The target was an HTH araC/xylS-type domain-containing protein from Blautia.

Target sequence: MQKLFKKYEGISITEYILDIKIEAACNMLRYSDRQIQEIAEYLHYGSISHFSTAFRKKMHQSPKEYRDQNRKTVF

Starting antibody Fv, numbered sequentially along its heavy (H:) and light (L:) chains: VH: EVQLVESGGGLVQPGGSLRLSCAASGFTFSSFEMHWVRQAPGKGLEWVAYIYPSSSNTYYADSVKGRFTISADTSKNTAYLQMNSLRAEDTAVYYCAREGDINQDVVAVFEYWGQGTLVTVSS VL: DIQMTQSPSSLSASVGDRVTITCRASQSISDYLAWYQQKPGKAPKLLIYSSSTLLSGVPSRFSGSRSGTDFTLTISSLQPEDFATYYCQQYDDGDTYTFGQGTKVEIK

Folding the sequences together gives this model.
Amino acid sequence: MQKLFKKYEGISITEYILDIKIEAACNMLRYSDRQIQEIAEYLHYGSISHFSTAFRKKMHQSPKEYRDQNRKTVF
Amino acid sequence: EVQLVESGGGLVQPGGSLRLSCAASGFTFSSFEMHWVRQAPGKGLEWVAYIYPSSSNTYYADSVKGRFTISADTSKNTAYLQMNSLRAEDTAVYYCAREGDINQDVVAVFEYWGQGTLVTVSS
Amino acid sequence: DIQMTQSPSSLSASVGDRVTITCRASQSISDYLAWYQQKPGKAPKLLIYSSSTLLSGVPSRFSGSRSGTDFTLTISSLQPEDFATYYCQQYDDGDTYTFGQGTKVEIK
């Protein structure tokens, strides 16, 4: 429970955890080759559909679209 | 080579119970949502329930909540639909379906279907 | 509860005709709509997802489009194997899924 922006108040514990999970998902999409369902499971989403919906609502694109546009090449 | 094979359909009286099975092969069973979709004779498609086997989380249509239970046995690559308190309006062909692959952005749509199994609820 | 209203309920057409089928969502579902084809006695077959993306192996005469909450499936030149019933399905909500009531495409 590191850096919570409480001044944006109204943010529930649930919303804060969602934001952290989505940030972690973005990092894994950019910097790894993990399958997207493995990312969802690692982040403890209840289903693939719930992960996809949560990601789309926060990021305004699907996890695959995000990965395709933001992937980092690692040698 | 994804295959889904339903079984367990038949004739049952109102108020009775049946258990449907969906035997799956050709993919990592625990990594995909498994769905049941039904179709009453001469009618359209109605989504019934899904389970995500990796988490065991379940989701139901309002029309079946409290009467139907979806489950999965990952050791047998099989999903189940336990149907209790059956009514005439539950008469339908029941399909099991697997969602598409989220890595191909084909999530929450039904890419693979079984052949269906008929459930008839009649006096 | 997202409801899908599909029209028409049925239509008659000849081989070579251009056919259009419409689904309307009761609220915004963005692009999260799929189209299925079903022939008698068979399971449905996915054709299109994300409102306009063809599944691999689906003929290019099938296309999908969106205008707001109105979604259209178009068959540009109807073939004999296209006589079937077509369903739309929304998947914007991760808890539940809703199909349209279907459109039967029959031989004229």

All structures and binding effects were predicted by computation rather than measured.

For binding to the target, H:N103→H/L:G94→N was predicted to be detrimental relative to the starting design. In CDR-H3, H:N103 had rested against target Q35 and I36 and hydrogen-bonded to Q37 and the I36 backbone. In CDR-L3, the backbone of L:G94 had bonded to target H50. The mutant could not be placed reliably on the target, and the loss could not be assigned to either substitution alone. The starting design remained the current lead.

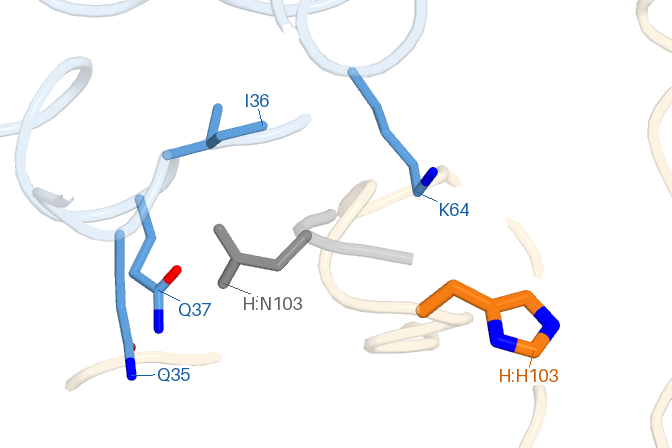
H:N103→H overlaid on the earlier pose near target Q35, I36 and Q37, with the old side chain gray, the new one orange and target residues blue. Here and below, any dashes link polar atoms that lie close in one sampled model; the text counts only contacts that most of the models share.

Predicted binding under H:D105→Q was severely impaired. This CDR-H3 aspartate had hydrogen-bonded to target S62 and lain against K64, close to the like-charged E65. Glutamine removed the charge and lengthened the side chain. No dependable pose emerged, but the result suggested that the fit with S62 and K64 outweighed any repulsion from E65.

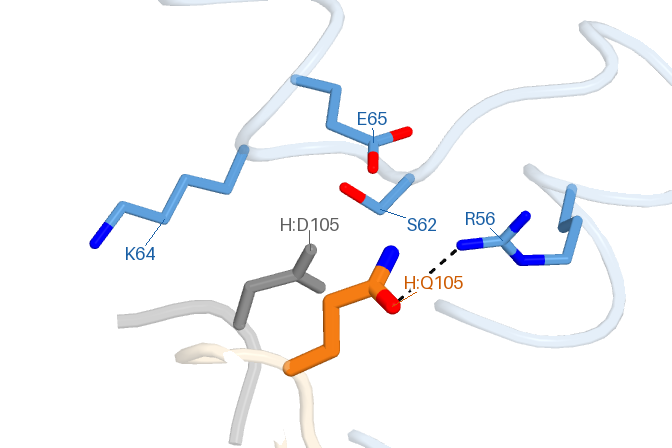
H:D105→Q beside target S62, K64 and E65.

The next mutant modeled was H:Y59→I, and it appeared to impair binding. The CDR-H2 tyrosine had packed against target H50. A branched aliphatic group may have been a poor replacement for a flat ring beside histidine, although the mutant's placement was uncertain.

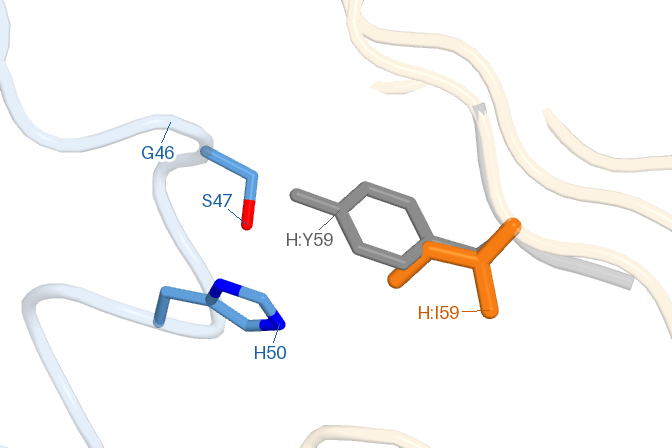
H:Y59→I overlaid on the earlier pose near target G46, S47 and H50.

Carrying H:S30→G, the binder formed an interaction predicted to roughly match that of the current lead. The CDR-H1 serine had only grazed target E41, and glycine made no persistent contact. This peripheral side chain evidently contributed little, and the substitution was not kept.

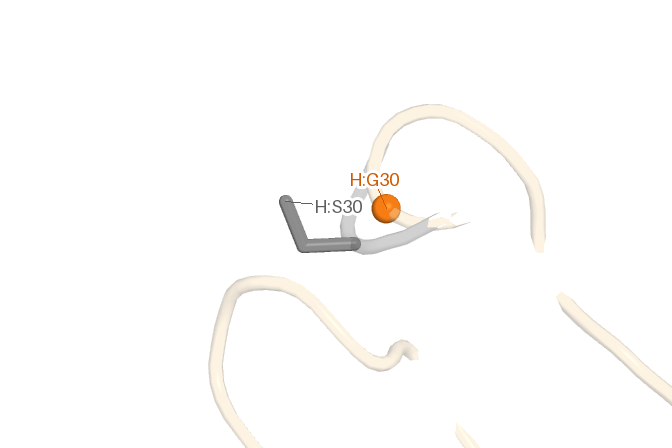
H:S30→G, with no target residue near enough to be drawn.

Swapped into the current lead, H:N103→I sharply reduced predicted binding. Asparagine had provided hydrogen bonds to target Q37 and the I36 backbone, which an isoleucine side chain cannot make. Their loss was a plausible cause, though the mutant gave no trustworthy pose to confirm it.

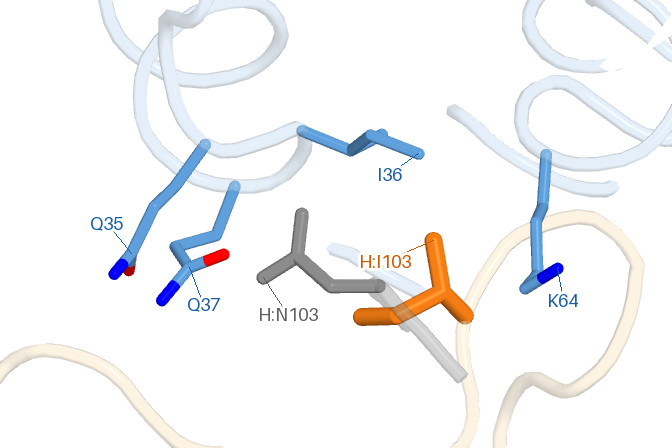
H:N103→I overlaid on the earlier pose near target Q35, I36 and Q37.

For modeled binding, H:D105→W was highly detrimental, and the geometry of the complex was left unresolved. A bulky indole replaced the small carboxylate beside target S62 and K64. Since glutamine had also fared badly, the missing aspartate probably mattered in addition to any crowding.

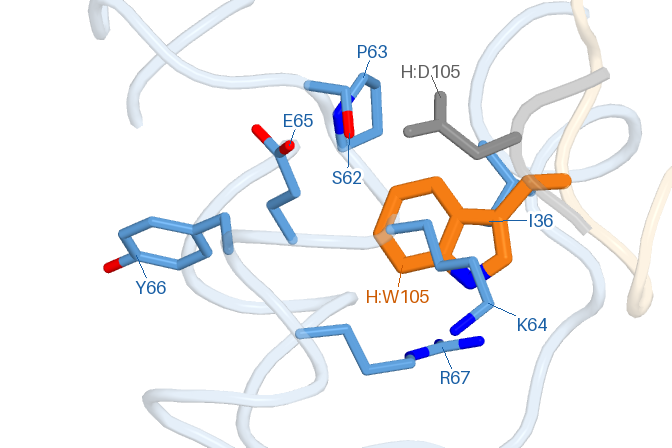
H:D105→W overlaid on the earlier pose near target I36, S62, K64 and E65.

Computed binding under H:Y52→I/L:D95→E was greatly impaired. H:Y52 in CDR-H2 had hydrogen-bonded to target E41 and packed against E41, S47 and I48, while L:D95 in CDR-L3 had bonded to target H50. Isoleucine lacked both ring and hydroxyl, and glutamate extended the acid by one carbon. Either could have been responsible, and the new contacts could not be established.

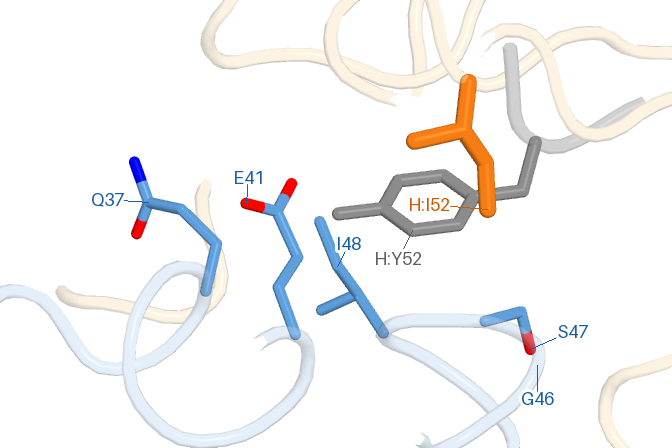
H:Y52→I beside target E41, S47 and I48.

When H:E99→L was modeled, it appeared to leave binding essentially unaffected. The CDR-H3 glutamate had leaned on target I48, whereas leucine only brushed S49. Elsewhere, H:S31 gained a hydrogen bond to target E41 and H:Y52 gained contact with G46, while H:N103 lost its packing against target I36 and its bond to Q37. These shifts may have offset one another, and the current lead was retained.

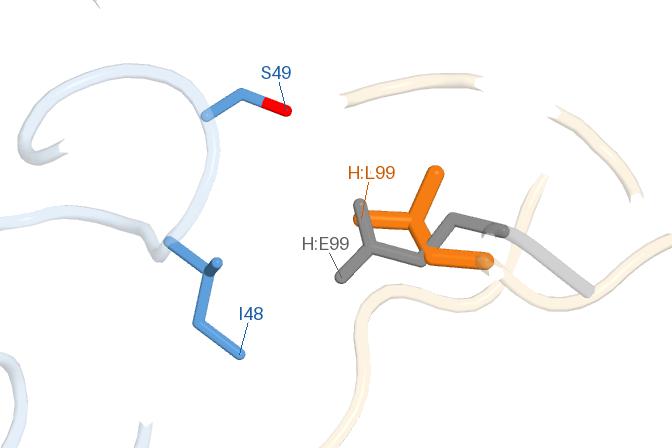
H:E99→L beside target I48 and S49.

Carrying H:E33→Y, the binder was predicted to interact more weakly than the current lead. This CDR-H1 glutamate had hydrogen-bonded to target S47 and S49 and to the backbone of I48 and S49. A carboxylate can accept several such bonds at once, an arrangement that the larger tyrosine was unlikely to reproduce with one hydroxyl. The mutant's binding mode remained uncertain.

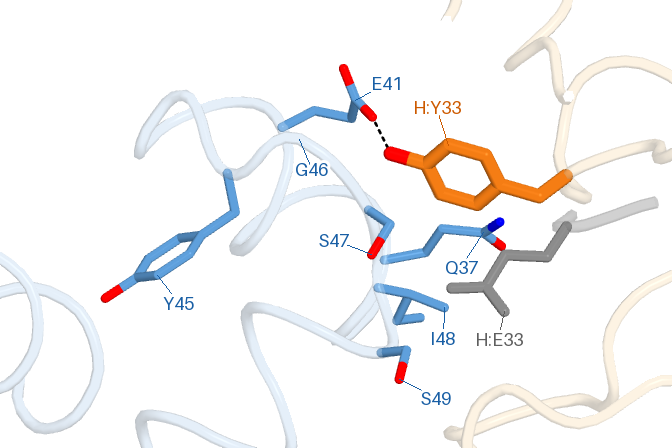
H:E33→Y beside target S47, I48 and S49.

Introduced into the current lead, H:E99→D boosted predicted binding. The shorter acid kept the charge but only skimmed target I48, against which glutamate had packed. The contacts did not explain the gain. This mutant became the current lead.

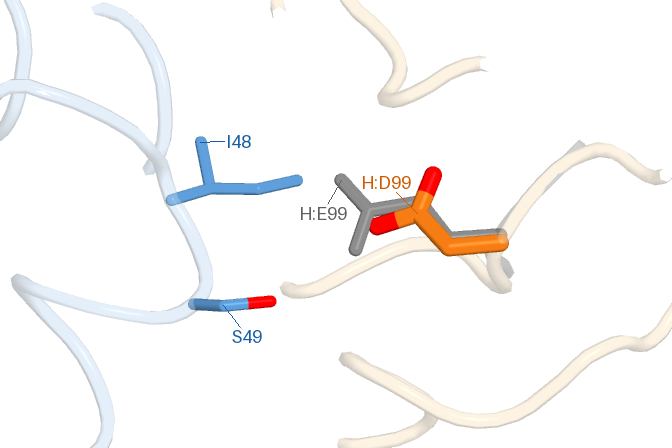
H:E99→D beside target I48 and S49.

For binding to the target, H:E33→L/H:D105→S was computed to be strongly detrimental. Leucine could not supply the glutamate's hydrogen bonds to target S49 and the I48 and S49 backbone. Serine retained a polar group but lacked the aspartate's reach and charge near target S62 and K64. With two polar sites altered together and no reliable pose, their contributions could not be separated.

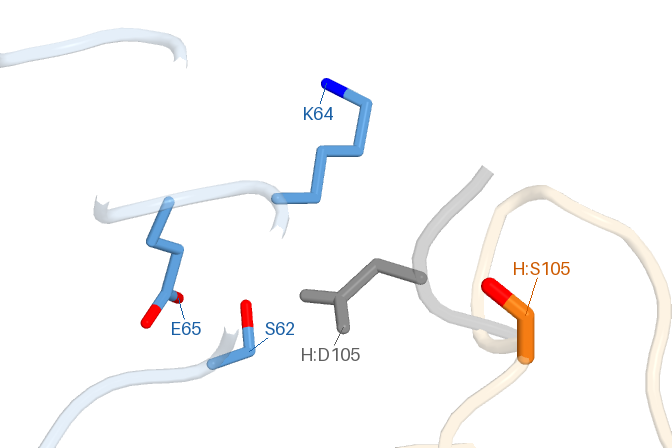
H:D105→S overlaid on the earlier pose near target S62, K64 and E65.

Predicted binding under H:Q104→G was severely impaired, and the mutant had no well-defined placement. The glutamine had made only glancing contact with target K64, too little to explain so large an effect. Glycine may instead have loosened CDR-H3 between H:N103 and H:D105, both of which hydrogen-bonded to the target.

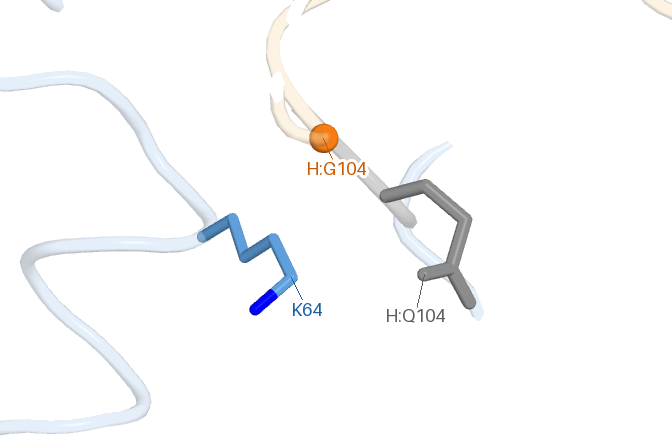
H:Q104→G beside target K64.

The substitution modeled next was H:D105→T, which appeared to weaken binding greatly. Threonine was close to aspartate in size and could still form hydrogen bonds, yet no convincing pose was found. Together with the earlier replacements here, this suggested that the site beside target S62 and K64 favored the carboxylate itself over mere polarity.

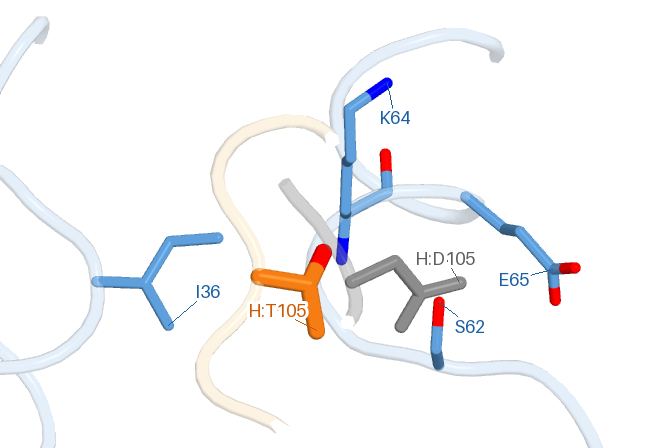
H:D105→T overlaid on the earlier pose near target S62, K64 and E65.

Carrying H:I102→M, the binder formed a weaker predicted interaction than the current lead. This CDR-H3 isoleucine had packed against target I36 and Q37. Methionine kept those contacts and also reached I48 and F51, but H:N57 lost its packing against target G46, as did H:N103 against Q35. Those losses, or the cost of ordering a flexible side chain, may have outweighed the added contact.

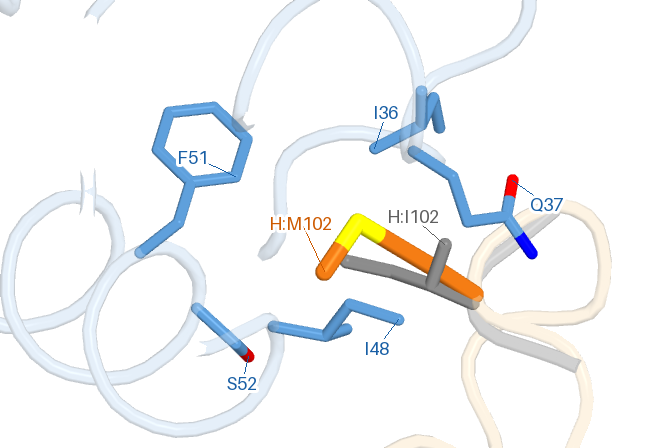
H:I102→M beside target I36, Q37, I48 and F51.

Swapped into the current lead, H:I102→Y boosted computed binding. Tyrosine preserved the packing against target I36 and Q37 and extended it to I48. The L:D92 backbone gained a hydrogen bond to target R56, while H:N103 lost its bond to Q37. Because methionine had also reached I48, the advantage probably lay less in that contact than in how a rigid ring fitted this surface. The mutant, which also carried H:E99→D, became the current lead.

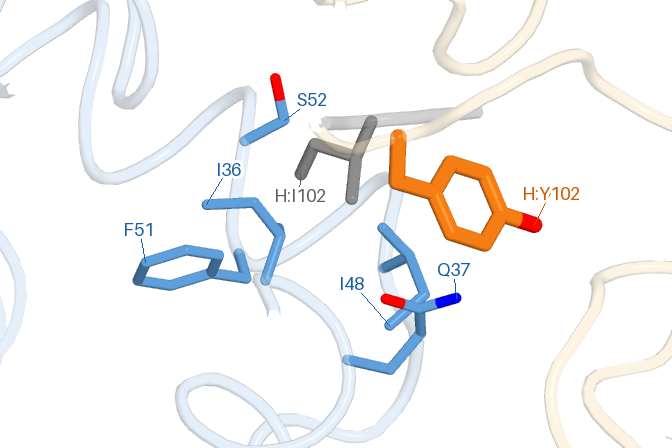
H:I102→Y beside target I36, Q37 and I48.

For binding to the target, H:A108→Q/L:G94→Y was predicted to be beneficial. The CDR-H3 alanine had scarcely reached target S49, whereas glutamine rested against it and hydrogen-bonded to T53 and R56. In CDR-L3, tyrosine turned the glycine's faint contacts with target S49, H50 and T53 into packing. H:E33 and H:N103 regained their bonds to target S47 and Q37, respectively, while H:Y59 lost its packing against H50, as did H:V107 against I48. Both larger side chains plausibly filled spare room along the target helix, but neither could be credited alone. Both were kept.

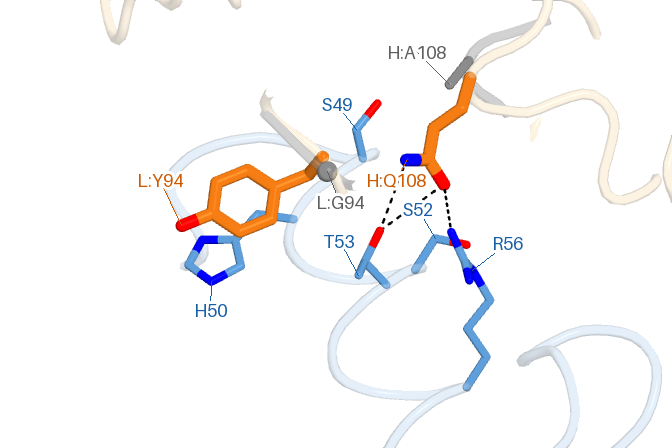
H:A108→Q/L:G94→Y beside target S49, H50, T53 and R56.

The best design overall therefore carried H:E99→D/H:I102→Y/H:A108→Q/L:G94→Y. It was predicted to bind far better than the starting antibody, and its interface was modeled with confidence.

Final sequence: VH: EVQLVESGGGLVQPGGSLRLSCAASGFTFSSFEMHWVRQAPGKGLEWVAYIYPSSSNTYYADSVKGRFTISADTSKNTAYLQMNSLRAEDTAVYYCARDGDYNQDVVQVFEYWGQGTLVTVSS VL: DIQMTQSPSSLSASVGDRVTITCRASQSISDYLAWYQQKPGKAPKLLIYSSSTLLSGVPSRFSGSRSGTDFTLTISSLQPEDFATYYCQQYDDYDTYTFGQGTKVEIK

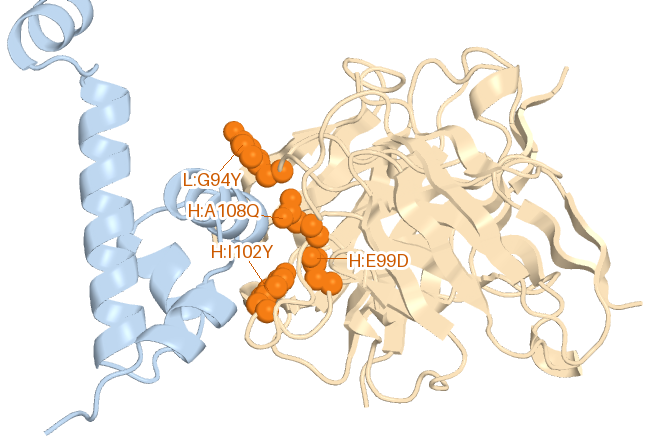
The whole final complex, with the target pale blue, the binder pale orange and the side chains that differ from the start as orange spheres.

Taken together, the predictions favored a binder with precisely fitted polar anchors: glutamate at H:33 for the hydroxyls and backbone of target S47 to S49, asparagine at H:103 for Q37 and the I36 backbone, and aspartate at H:105 for S62 and K64, despite the nearby E65. Around these they favored aromatic packing, with tyrosine at H:102 over target I36, Q37 and I48, and tyrosines retained at H:50 and H:52 beside S47. Glutamine at H:108 and tyrosine at L:94 were favored as a pair along the helix bearing target S49, T53 and R56, and in the final model L:D92 and L:D93 formed salt bridges with target K57. At H:99 the shorter acid was preferred, for reasons the contacts left open.

The changes to avoid, by the same predictions, were replacing the polar anchors, even with other polar residues at H:105, placing glycine at H:104, and trading the ring at H:59, and possibly H:52, for isoleucine. Methionine at H:102 was also disfavored, showing that touching more of the target did not by itself improve predicted binding.